Researcher: The target is an MpsC domain-containing protein of a Na+-translocating membrane potential-generating system, from a Bacillota bacterium. Its site consists mostly of strands, with isoleucines among polar and charged residues.

Target sequence: MKFGVMEGRSMYQREIGHIIVQILKSATGKGPSFVRVSLSENILIVDIKGALTAMERTLLKDSIGNLGLIRIIRKKIMESAMNEFVNQLQEVTHIADLNVNRCNIEIDYENDRLIMIFICNQFLPE

Starting 75-residue minibinder: MIEIKVAVSGDIIVVYLIVYSDKISEVADEVLKNLKKKLPKRYKAYIIITDSESNKFSDEDLELIFKAVEEKLKE

Structure prediction before any mutation:
């Protein structure tokens, strides 16, 4: 297991990345090829490559208008897994009252990128 | 009053706007367009605004938002 550099990468970032990979793999059958987690105050950014399924790519190839639909579906998947995600976040960070107030999903189709943005109820340790 | 929080991850910029009044963030796209004019094109900026009824961002508010982004990028 590789920790981040001494200049400010948190071991929480790797553990959070693993949580996201497990949720995505369980929900969609496809694990991403790359995950980067960034923490800043109460904002959690998860930058994901290789997570778009063949079905999603087919829908986007057919019509770019399907981008909004796929974003909504991905948001609902994360909302359905949110209790699991929050429970695991609490365990990793040791913050028992940590919660997620908002989840935003963005898709950069040209780069096979899925970007998840979580707004937490409090500052996350780095 | 608007509270501005900025997070950066590589080429991703997230601007989280906390609005304490009856403002609507109907101008989120305008804020994004303004940031895209001033930022290098490699950045992907995302605006997240708290739920509120009505917002209109002044030129002063837009300048404060950009300044917050600049400061965060310097880190």
């Amino acid at each position: 297991m590789k920790f981040g550099v001494m200049e400010g990468r948190s071991m929480y970032q790797r553990e959070i990345g693993h949580i996201i990979v497990q949720i995505l793999k369980s929900a969609t059958g496809k694990g991403p090829s790359f995950v980067r987690v960034s923490l800043s105050e109460n904002i959690l950014i998860v930058d994901i490559k290789g997570a778009l399924t063949a079905m999603e790519r087919t829908l986007l190839k057919d019509s770019i208008g399907n981008l909004g639909l796929i974003r909504i579906i991905r948001k609902k998947i994360m909302e359905s897994a949110m209790n699991e995600f929050v429970n695991q976040l609490q365990e990793v960070t040791h913050i028992a009252d940590l919660n997620v107030n908002r989840c935003n999903i963005e898709i950069d189709y040209e780069n096979d990128r899925l970007i998840m943005i979580f707004i937490c109820n409090q500052f996350l340790p780095e | 009053m608007i509270e501005i929080k900025v997070a950066v991850s590589g080429d991703i910029i997230v601007v989280y706007l906390i609005v304490y009044s009856d403002k609507i963030s109907e101008v989120a796209d305008e804020v994004l367009k303004n940031l895209k004019k001033k930022l290098p094109k490699r950045y992907k900026a995302y605006i997240i605004i708290t739920d509120s009824e009505s917002n209109k961002f002044s030129d002063e508010d837009l300048e404060l938002i950009f300044k917050a982004v600049e400061e965060k990028l310097k880190e």

Modeller: All structures and binding changes here are computed, with no confirmation by measurement. Residues belong to the binder unless I assign them to the target.

Researcher: Is asparagine in place of Tyr20 a gain, a loss or neutral for binding?

Modeller: A large predicted gain, and this becomes the working design. Neither residue at this loop position steadily touches the target. Val14 gains packing against target Ile43, but the contacts offer no direct explanation.

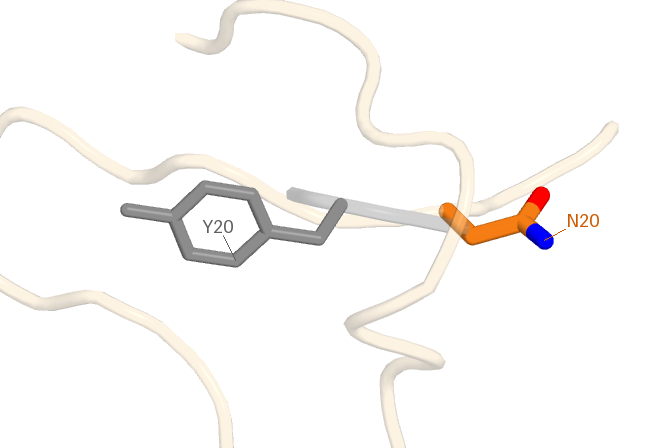
Asparagine (orange) in place of Tyr20 (gray, overlaid on the new pose), with no target residue, elsewhere blue, close enough to draw. Here and below, any dashes link polar atoms that lie close in one sampled model; the discussion ignores those that don't recur across predictions.

Researcher: Say we put tyrosine in place of Val6 and methionine in place of Ala7. What happens?

Modeller: A large predicted loss, with no reliable pose. In the first strand, Val6 makes a backbone hydrogen bond to target Ser40, and Ala7 rests against target Ile43 and Ile45. Bulkier residues may not fit.

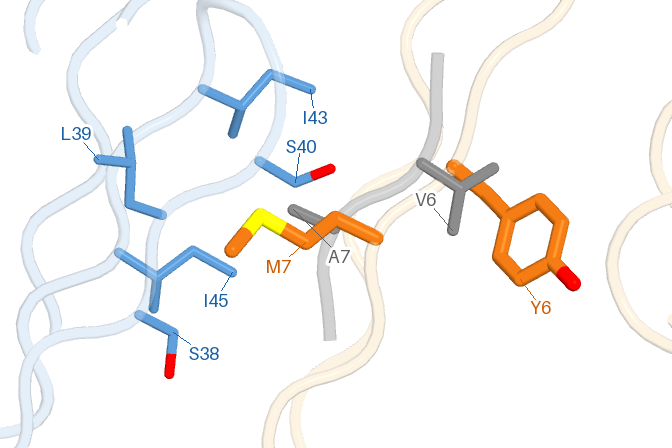
Tyrosine in place of Val6 and methionine in place of Ala7, near target Ser40, Ile43 and Ile45.

Researcher: Would glutamine in place of Asp11, with tyrosine in place of Ile48, mature affinity?

Modeller: No, predicted affinity falls sharply. Loop residue 11 loses its salt bridge to target Arg113. In the third strand, Tyr48 adds a hydrogen bond to target Asn104 but leaves target Ile119. Either substitution could be responsible.

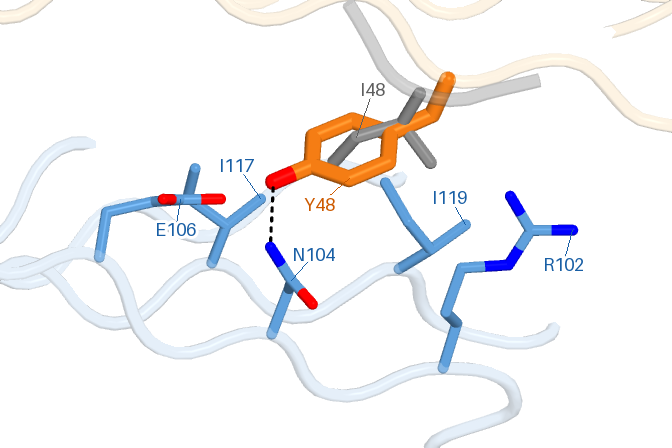
Tyrosine in place of Ile48, near target Asn104, Ile117 and Ile119.

Researcher: How would you label tyrosine in place of Lys44?

Modeller: A large predicted loss. This third-strand position trades a salt bridge with target Asp108 for a hydrogen bond, plus packing against target Arg113. The positive charge appears to be worth more.

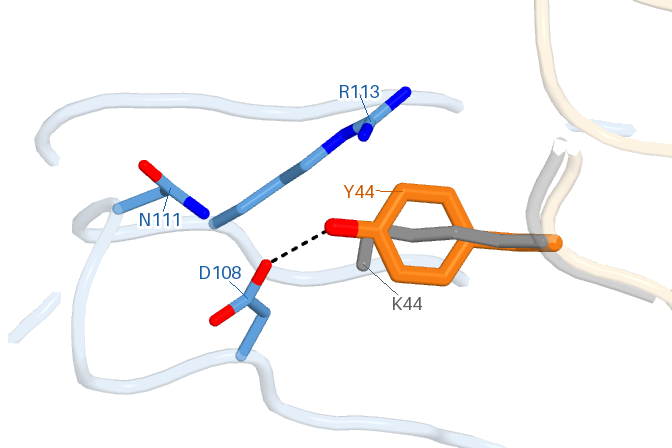
Tyrosine in place of Lys44, near target Asp108 and Arg113.

Researcher: Suppose we put valine in place of Ile12. Any change?

Modeller: No real change is predicted, so Ile12 stays. In the second strand, valine keeps target Ile45 and Ile115 but loses target Asp47 and Arg113, suggesting that the hydrophobic contacts matter most.

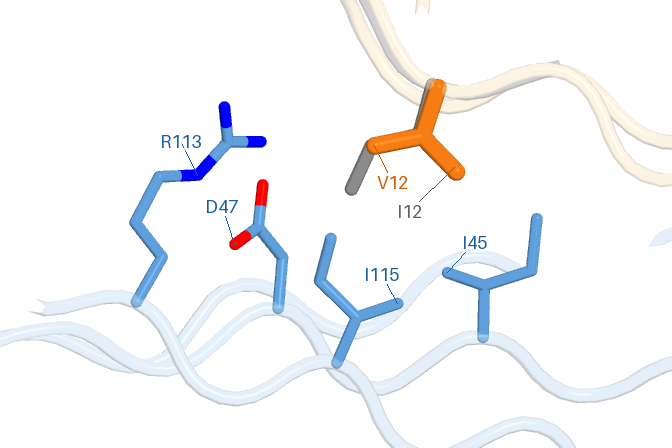
Valine in place of Ile12, near target Ile45, Asp47, Arg113 and Ile115.

Researcher: Would tyrosine in place of Ser9 improve affinity?

Modeller: No, modelled affinity erodes greatly. Serine hydrogen-bonds to target Ser38 and touches target Ile45, whereas tyrosine lies against target Arg36 and Ser38. Lys5, Val6 and Ala7 also lose contacts, as though the ring displaces the first strand.

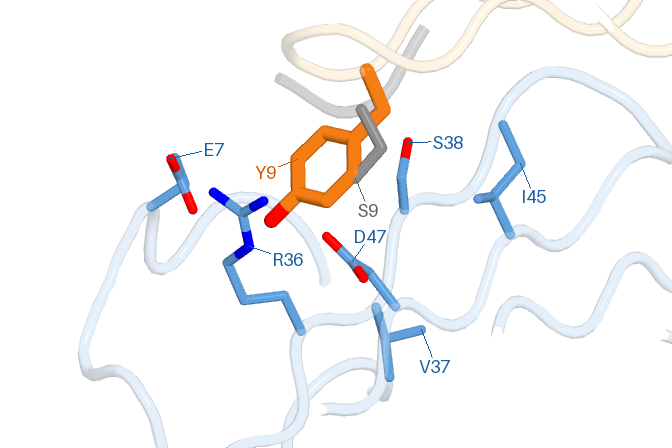
Tyrosine in place of Ser9, near target Arg36, Ser38 and Ile45.

Researcher: Gain, loss or neutral for leucine in place of Lys5 and alanine in place of Val8?

Modeller: A large predicted loss, leaving the binder's placement uncertain. In the working design, Lys5 meets target Glu41 and Val8 grazes target Ser38 and Ile45. Removing a charge or a good strand-forming residue might explain it.

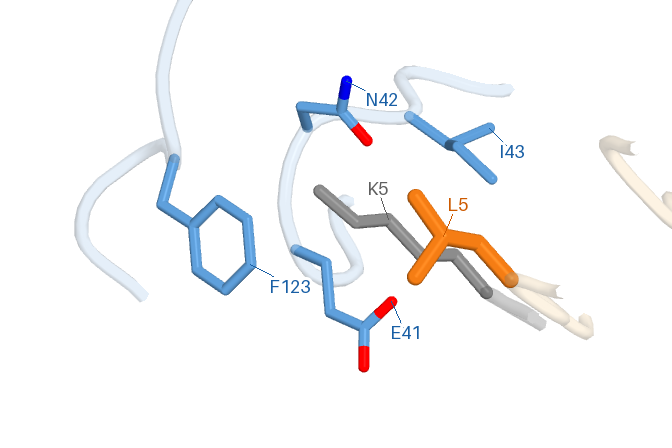
Leucine in place of Lys5, near target Glu41, Asn42 and Phe123.

Researcher: Say we engineer arginine in place of Lys5 and glycine in place of Ala7. What follows?

Modeller: A predicted gain, and both are carried forward. Arginine keeps target Glu41, reaches target Phe123 and hydrogen-bonds to target Asn42. Glycine only brushes the isoleucines that alanine rests on. Arginine's reach may be what helps, but this step cannot separate them.

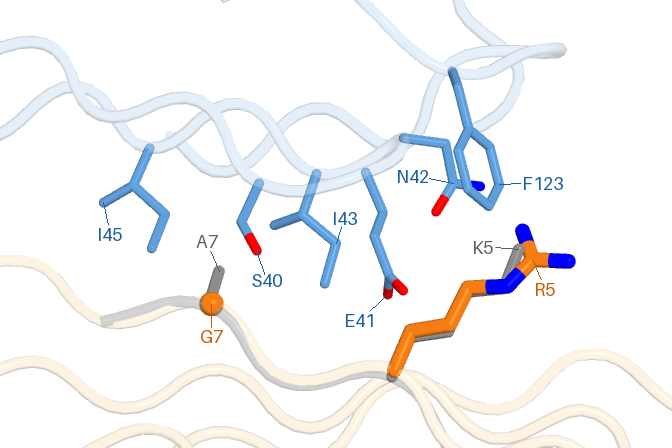
Arginine in place of Lys5 and glycine in place of Ala7, near target Glu41, Asn42, Ile43 and Phe123.

Researcher: Would glutamine in place of Arg5, leucine in place of Val14 and valine in place of Ile48 mature affinity?

Modeller: No, expected affinity drops steeply. Gln5 retains only the hydrogen bond to target Asn42, second-strand Leu14 loses target Ile45, and Val48 loses target Ile117 and Ile119. Thinner packing overall is the likely cause.

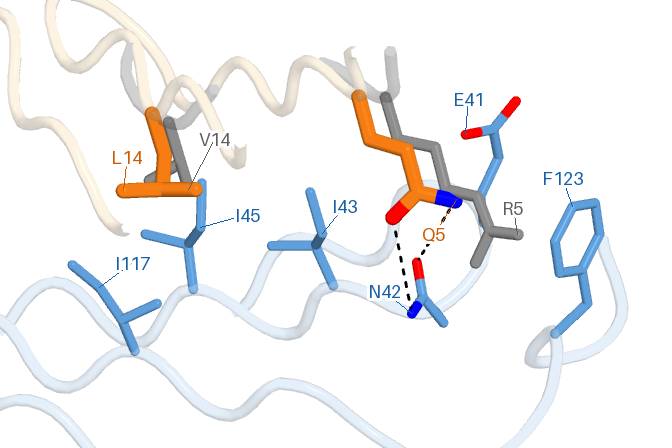
Glutamine in place of Arg5 and leucine in place of Val14, near target Asn42, Ile43 and Ile45.

Researcher: Label alanine in place of Ile48, with glutamate in place of Lys72.

Modeller: A large predicted loss. Ala48 touches target Arg102 and Ile119 but gives up target Asn104 and Ile117. In the second helix, Glu72 loses lysine's hydrogen bond to target Ser40. Both may contribute.

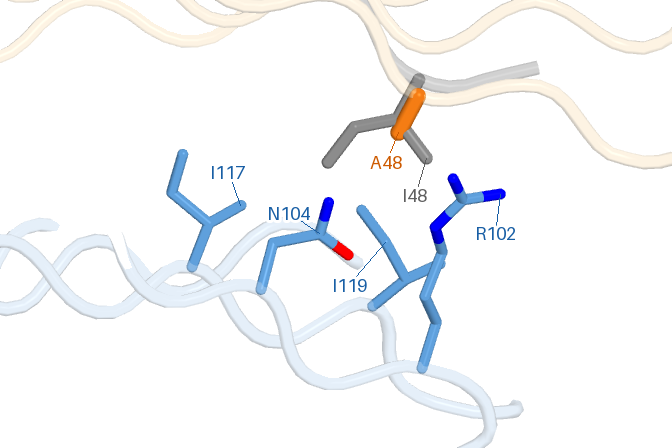
Alanine in place of Ile48, near target Arg102, Asn104, Ile117 and Ile119.

Researcher: Suppose we use asparagine in place of Tyr16, proline in place of Ile18 and isoleucine in place of Val27. Does binding change?

Modeller: It is predicted to improve, and all three join the working design. Second-strand Asn16 hydrogen-bonds to target Asn42, where tyrosine only packs, and keeps target Ile43 and Ile119. Arg5 loses its own bond to target Asn42, while Lys72 gains a salt bridge to target Glu41. Positions 18, in the second strand, and 27, in the first helix, have no lasting target contact before or after, yet could share the credit.

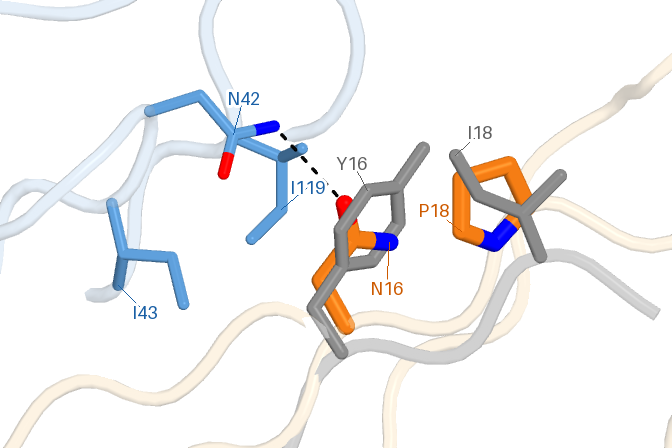
Asparagine in place of Tyr16 and proline in place of Ile18, near target Asn42, Ile43 and Ile119.

Researcher: Is glycine in place of Ile12, with valine in place of Tyr46, affinity-maturing?

Modeller: No, predicted affinity falls greatly, and no dependable pose emerges. Ile12 covers target Ile45 and Ile115, and third-strand Tyr46 covers target Glu106, Ile115 and Ile117. Shrinking both probably hollows out the interface.

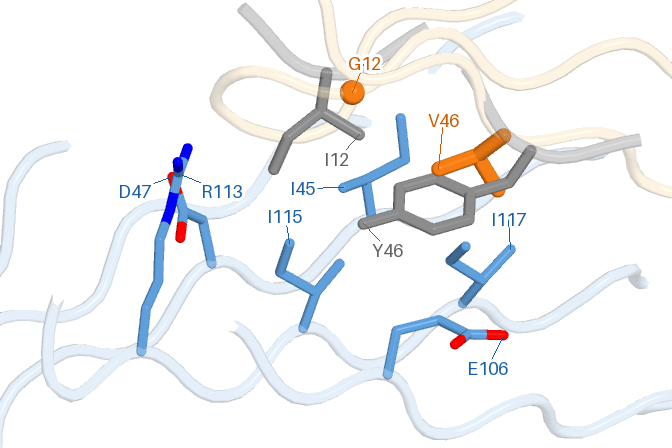
Glycine in place of Ile12 and valine in place of Tyr46, overlaid on the earlier pose near target Ile45, Ile115 and Ile117.

Researcher: Gain, loss or neutral for alanine in place of both Val6 and Gly10?

Modeller: A predicted loss that the contacts leave unexplained. Position 6 keeps its backbone bond to target Ser40, and loop position 10 still skims target Arg36.

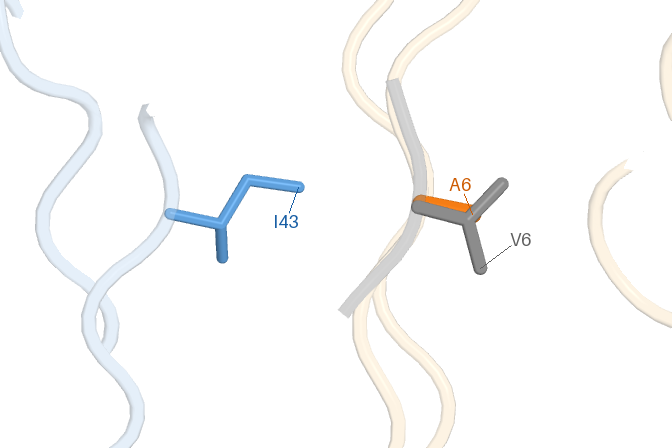
Alanine in place of Val6, near target Ile43.

Researcher: Say we put serine in place of Asn16, methionine in place of Lys44 and histidine in place of Tyr46. What then?

Modeller: A predicted loss. Ser16 drops the hydrogen bond to target Asn42, Met44 the salt bridge to target Asp108, and His46 the packing against target Ile115. Any of these could matter.

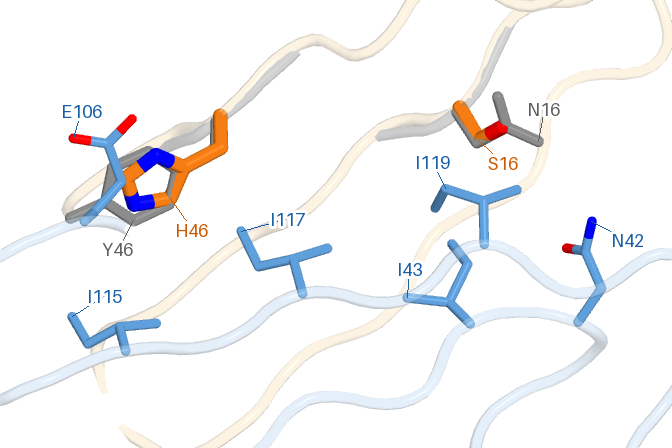
Serine in place of Asn16 and histidine in place of Tyr46, near target Asn42, Glu106 and Ile115.

Researcher: Would threonine in place of Gly7 and serine in place of Asn16 raise affinity?

Modeller: No, computed affinity is much lower. Thr7 makes fuller contact with target Ser40, Ile43 and Ile45, but Val6 and Val8 lose their backbone bonds to target Ser40 and Ser38. Threonine may wedge the strands apart, though Ser16 also loses target Asn42 and Ile119.

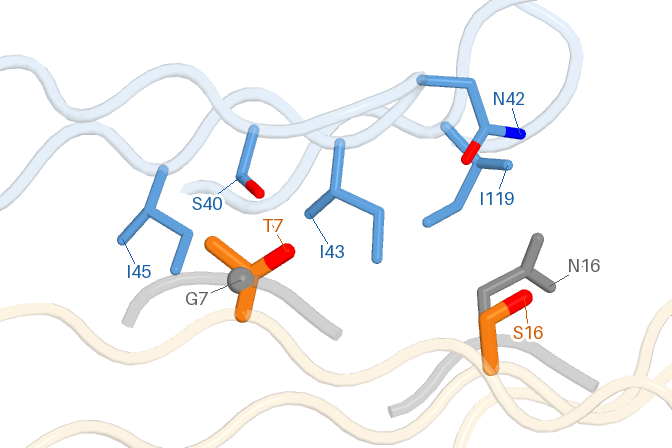
Threonine in place of Gly7 and serine in place of Asn16, near target Ser40, Asn42 and Ile43.

Researcher: How would you label tyrosine in place of Asn16, tryptophan in place of Ile48 and threonine in place of Lys72?

Modeller: A large predicted loss, without a trustworthy pose. In the working design, Asn16 bonds to target Asn42, Lys72 engages target Ser40 and Glu41, and Ile48 nestles among target Arg102, Asn104, Ile117 and Ile119. Tryptophan may crowd that space while the other substitutions remove polar links.

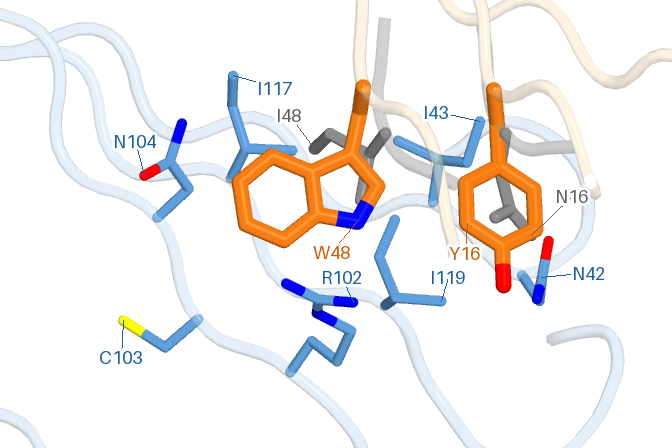
Tryptophan in place of Ile48 and tyrosine in place of Asn16, near target Asn42, Asn104, Ile117 and Ile119.

Researcher: Say we put glutamine in place of Asp11 alone. Gain, loss or no real change?

Modeller: A large predicted loss. The salt bridge to target Arg113 disappears, as does Val8's backbone bond to target Ser38, although Ser9 gains a bond there. Aspartate's charge pairing seems to outweigh any repulsion from nearby target Asp47.

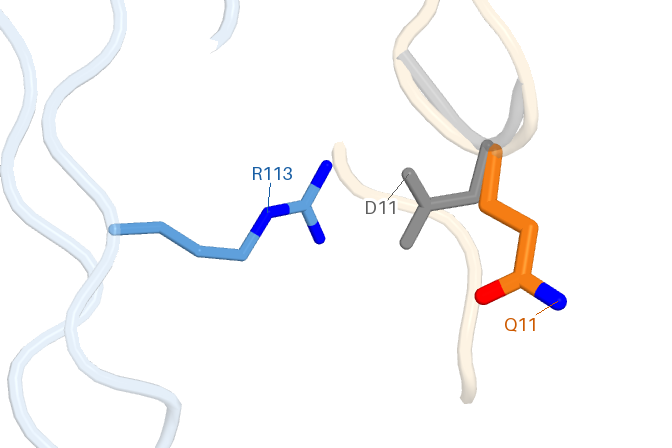
Glutamine in place of Asp11, near target Arg113.

Researcher: Would glutamate in place of Asp11, isoleucine in place of Val14 and tyrosine in place of Asn16 mature affinity?

Modeller: No, predicted affinity drops sharply, and the pose becomes uncertain. Asp11 pairs with target Arg113, Val14 fits against target Ile43, Ile45 and Ile117, and Asn16 bonds to target Asn42. Each replacement is larger, so fit may suffer despite the conserved charge.

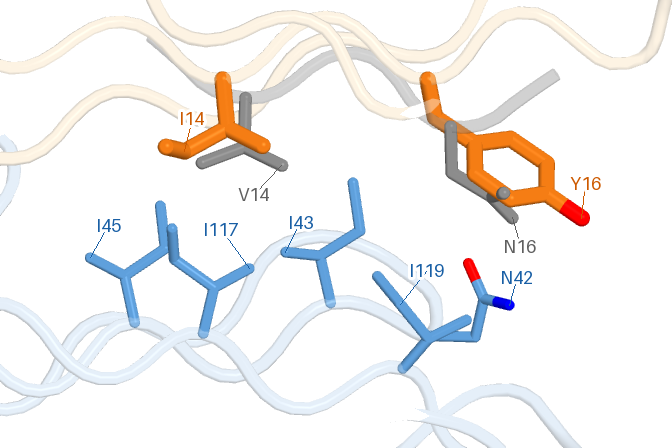
Isoleucine in place of Val14 and tyrosine in place of Asn16, near target Asn42, Ile43, Ile45 and Ile117.

Researcher: Label alanine in place of Arg5, tryptophan in place of Val14 and glutamine in place of Ile48.

Modeller: A large predicted loss. Ala5 trades target Glu41, Asn42 and Phe123 for Ile43, and Trp14 trades target Ile45 for Asn104. Gln48 hydrogen-bonds to target Asn104 but leaves Ile117 and Ile119, while Asn16 loses target Asn42 and Ile43. The new contacts apparently cannot compensate.

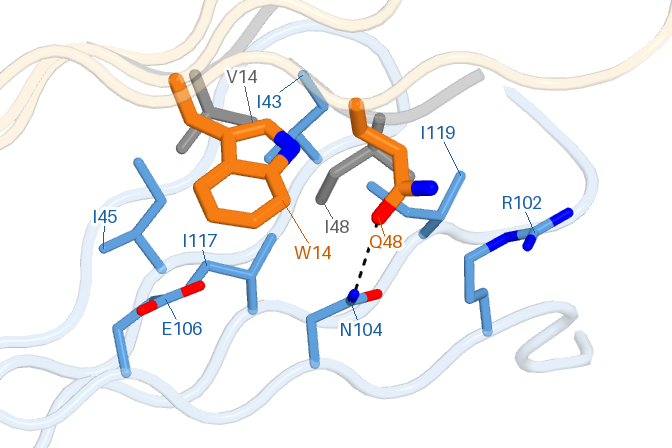
Tryptophan in place of Val14 and glutamine in place of Ile48, near target Ile45, Asn104, Ile117 and Ile119.

Researcher: Which design is best overall?

Modeller: The one carrying Arg5, Gly7, Asn16, Pro18, Asn20 and Ile27. It is predicted to bind far better than the start, with a confidently modelled interface.

Final sequence: MIEIRVGVSGDIIVVNLPVNSDKISEIADEVLKNLKKKLPKRYKAYIIITDSESNKFSDEDLELIFKAVEEKLKE

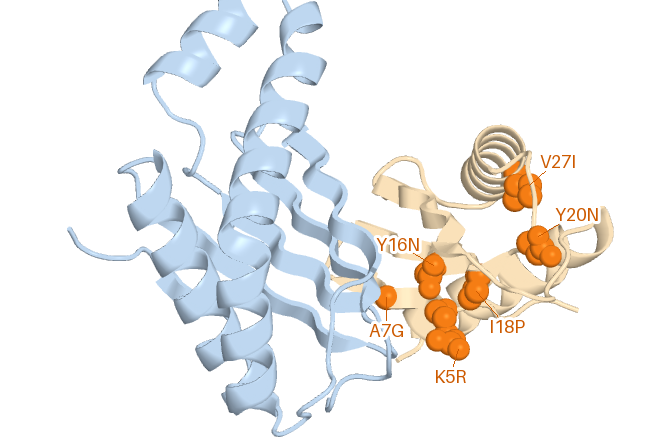
The final complex, target pale blue and binder pale orange, with side chains that differ from the start as orange spheres.

Researcher: What does this target want from a binder?

Modeller: The predictions favor a first strand whose backbone, at Val6 and Val8, pairs with target Ser40 and Ser38, with small residues at 7 and 9. They favor covering the target's isoleucines with isoleucine or valine at 12, valine at 14, tyrosine at 46 and isoleucine at 48.

Around that patch, they favor complementary partners: Asp11 for target Arg113, Lys44 for target Asp108, Arg5 and Lys72 near target Glu41, and Asn16 for target Asn42. Asn20 is also favored, without steady contact.

They disfavor neutralizing positions 11 or 44 and putting a bulky ring at 9. Enlarging 7 or 14, shrinking 46 and replacing Ile48 also look risky, though that evidence comes only from combined substitutions.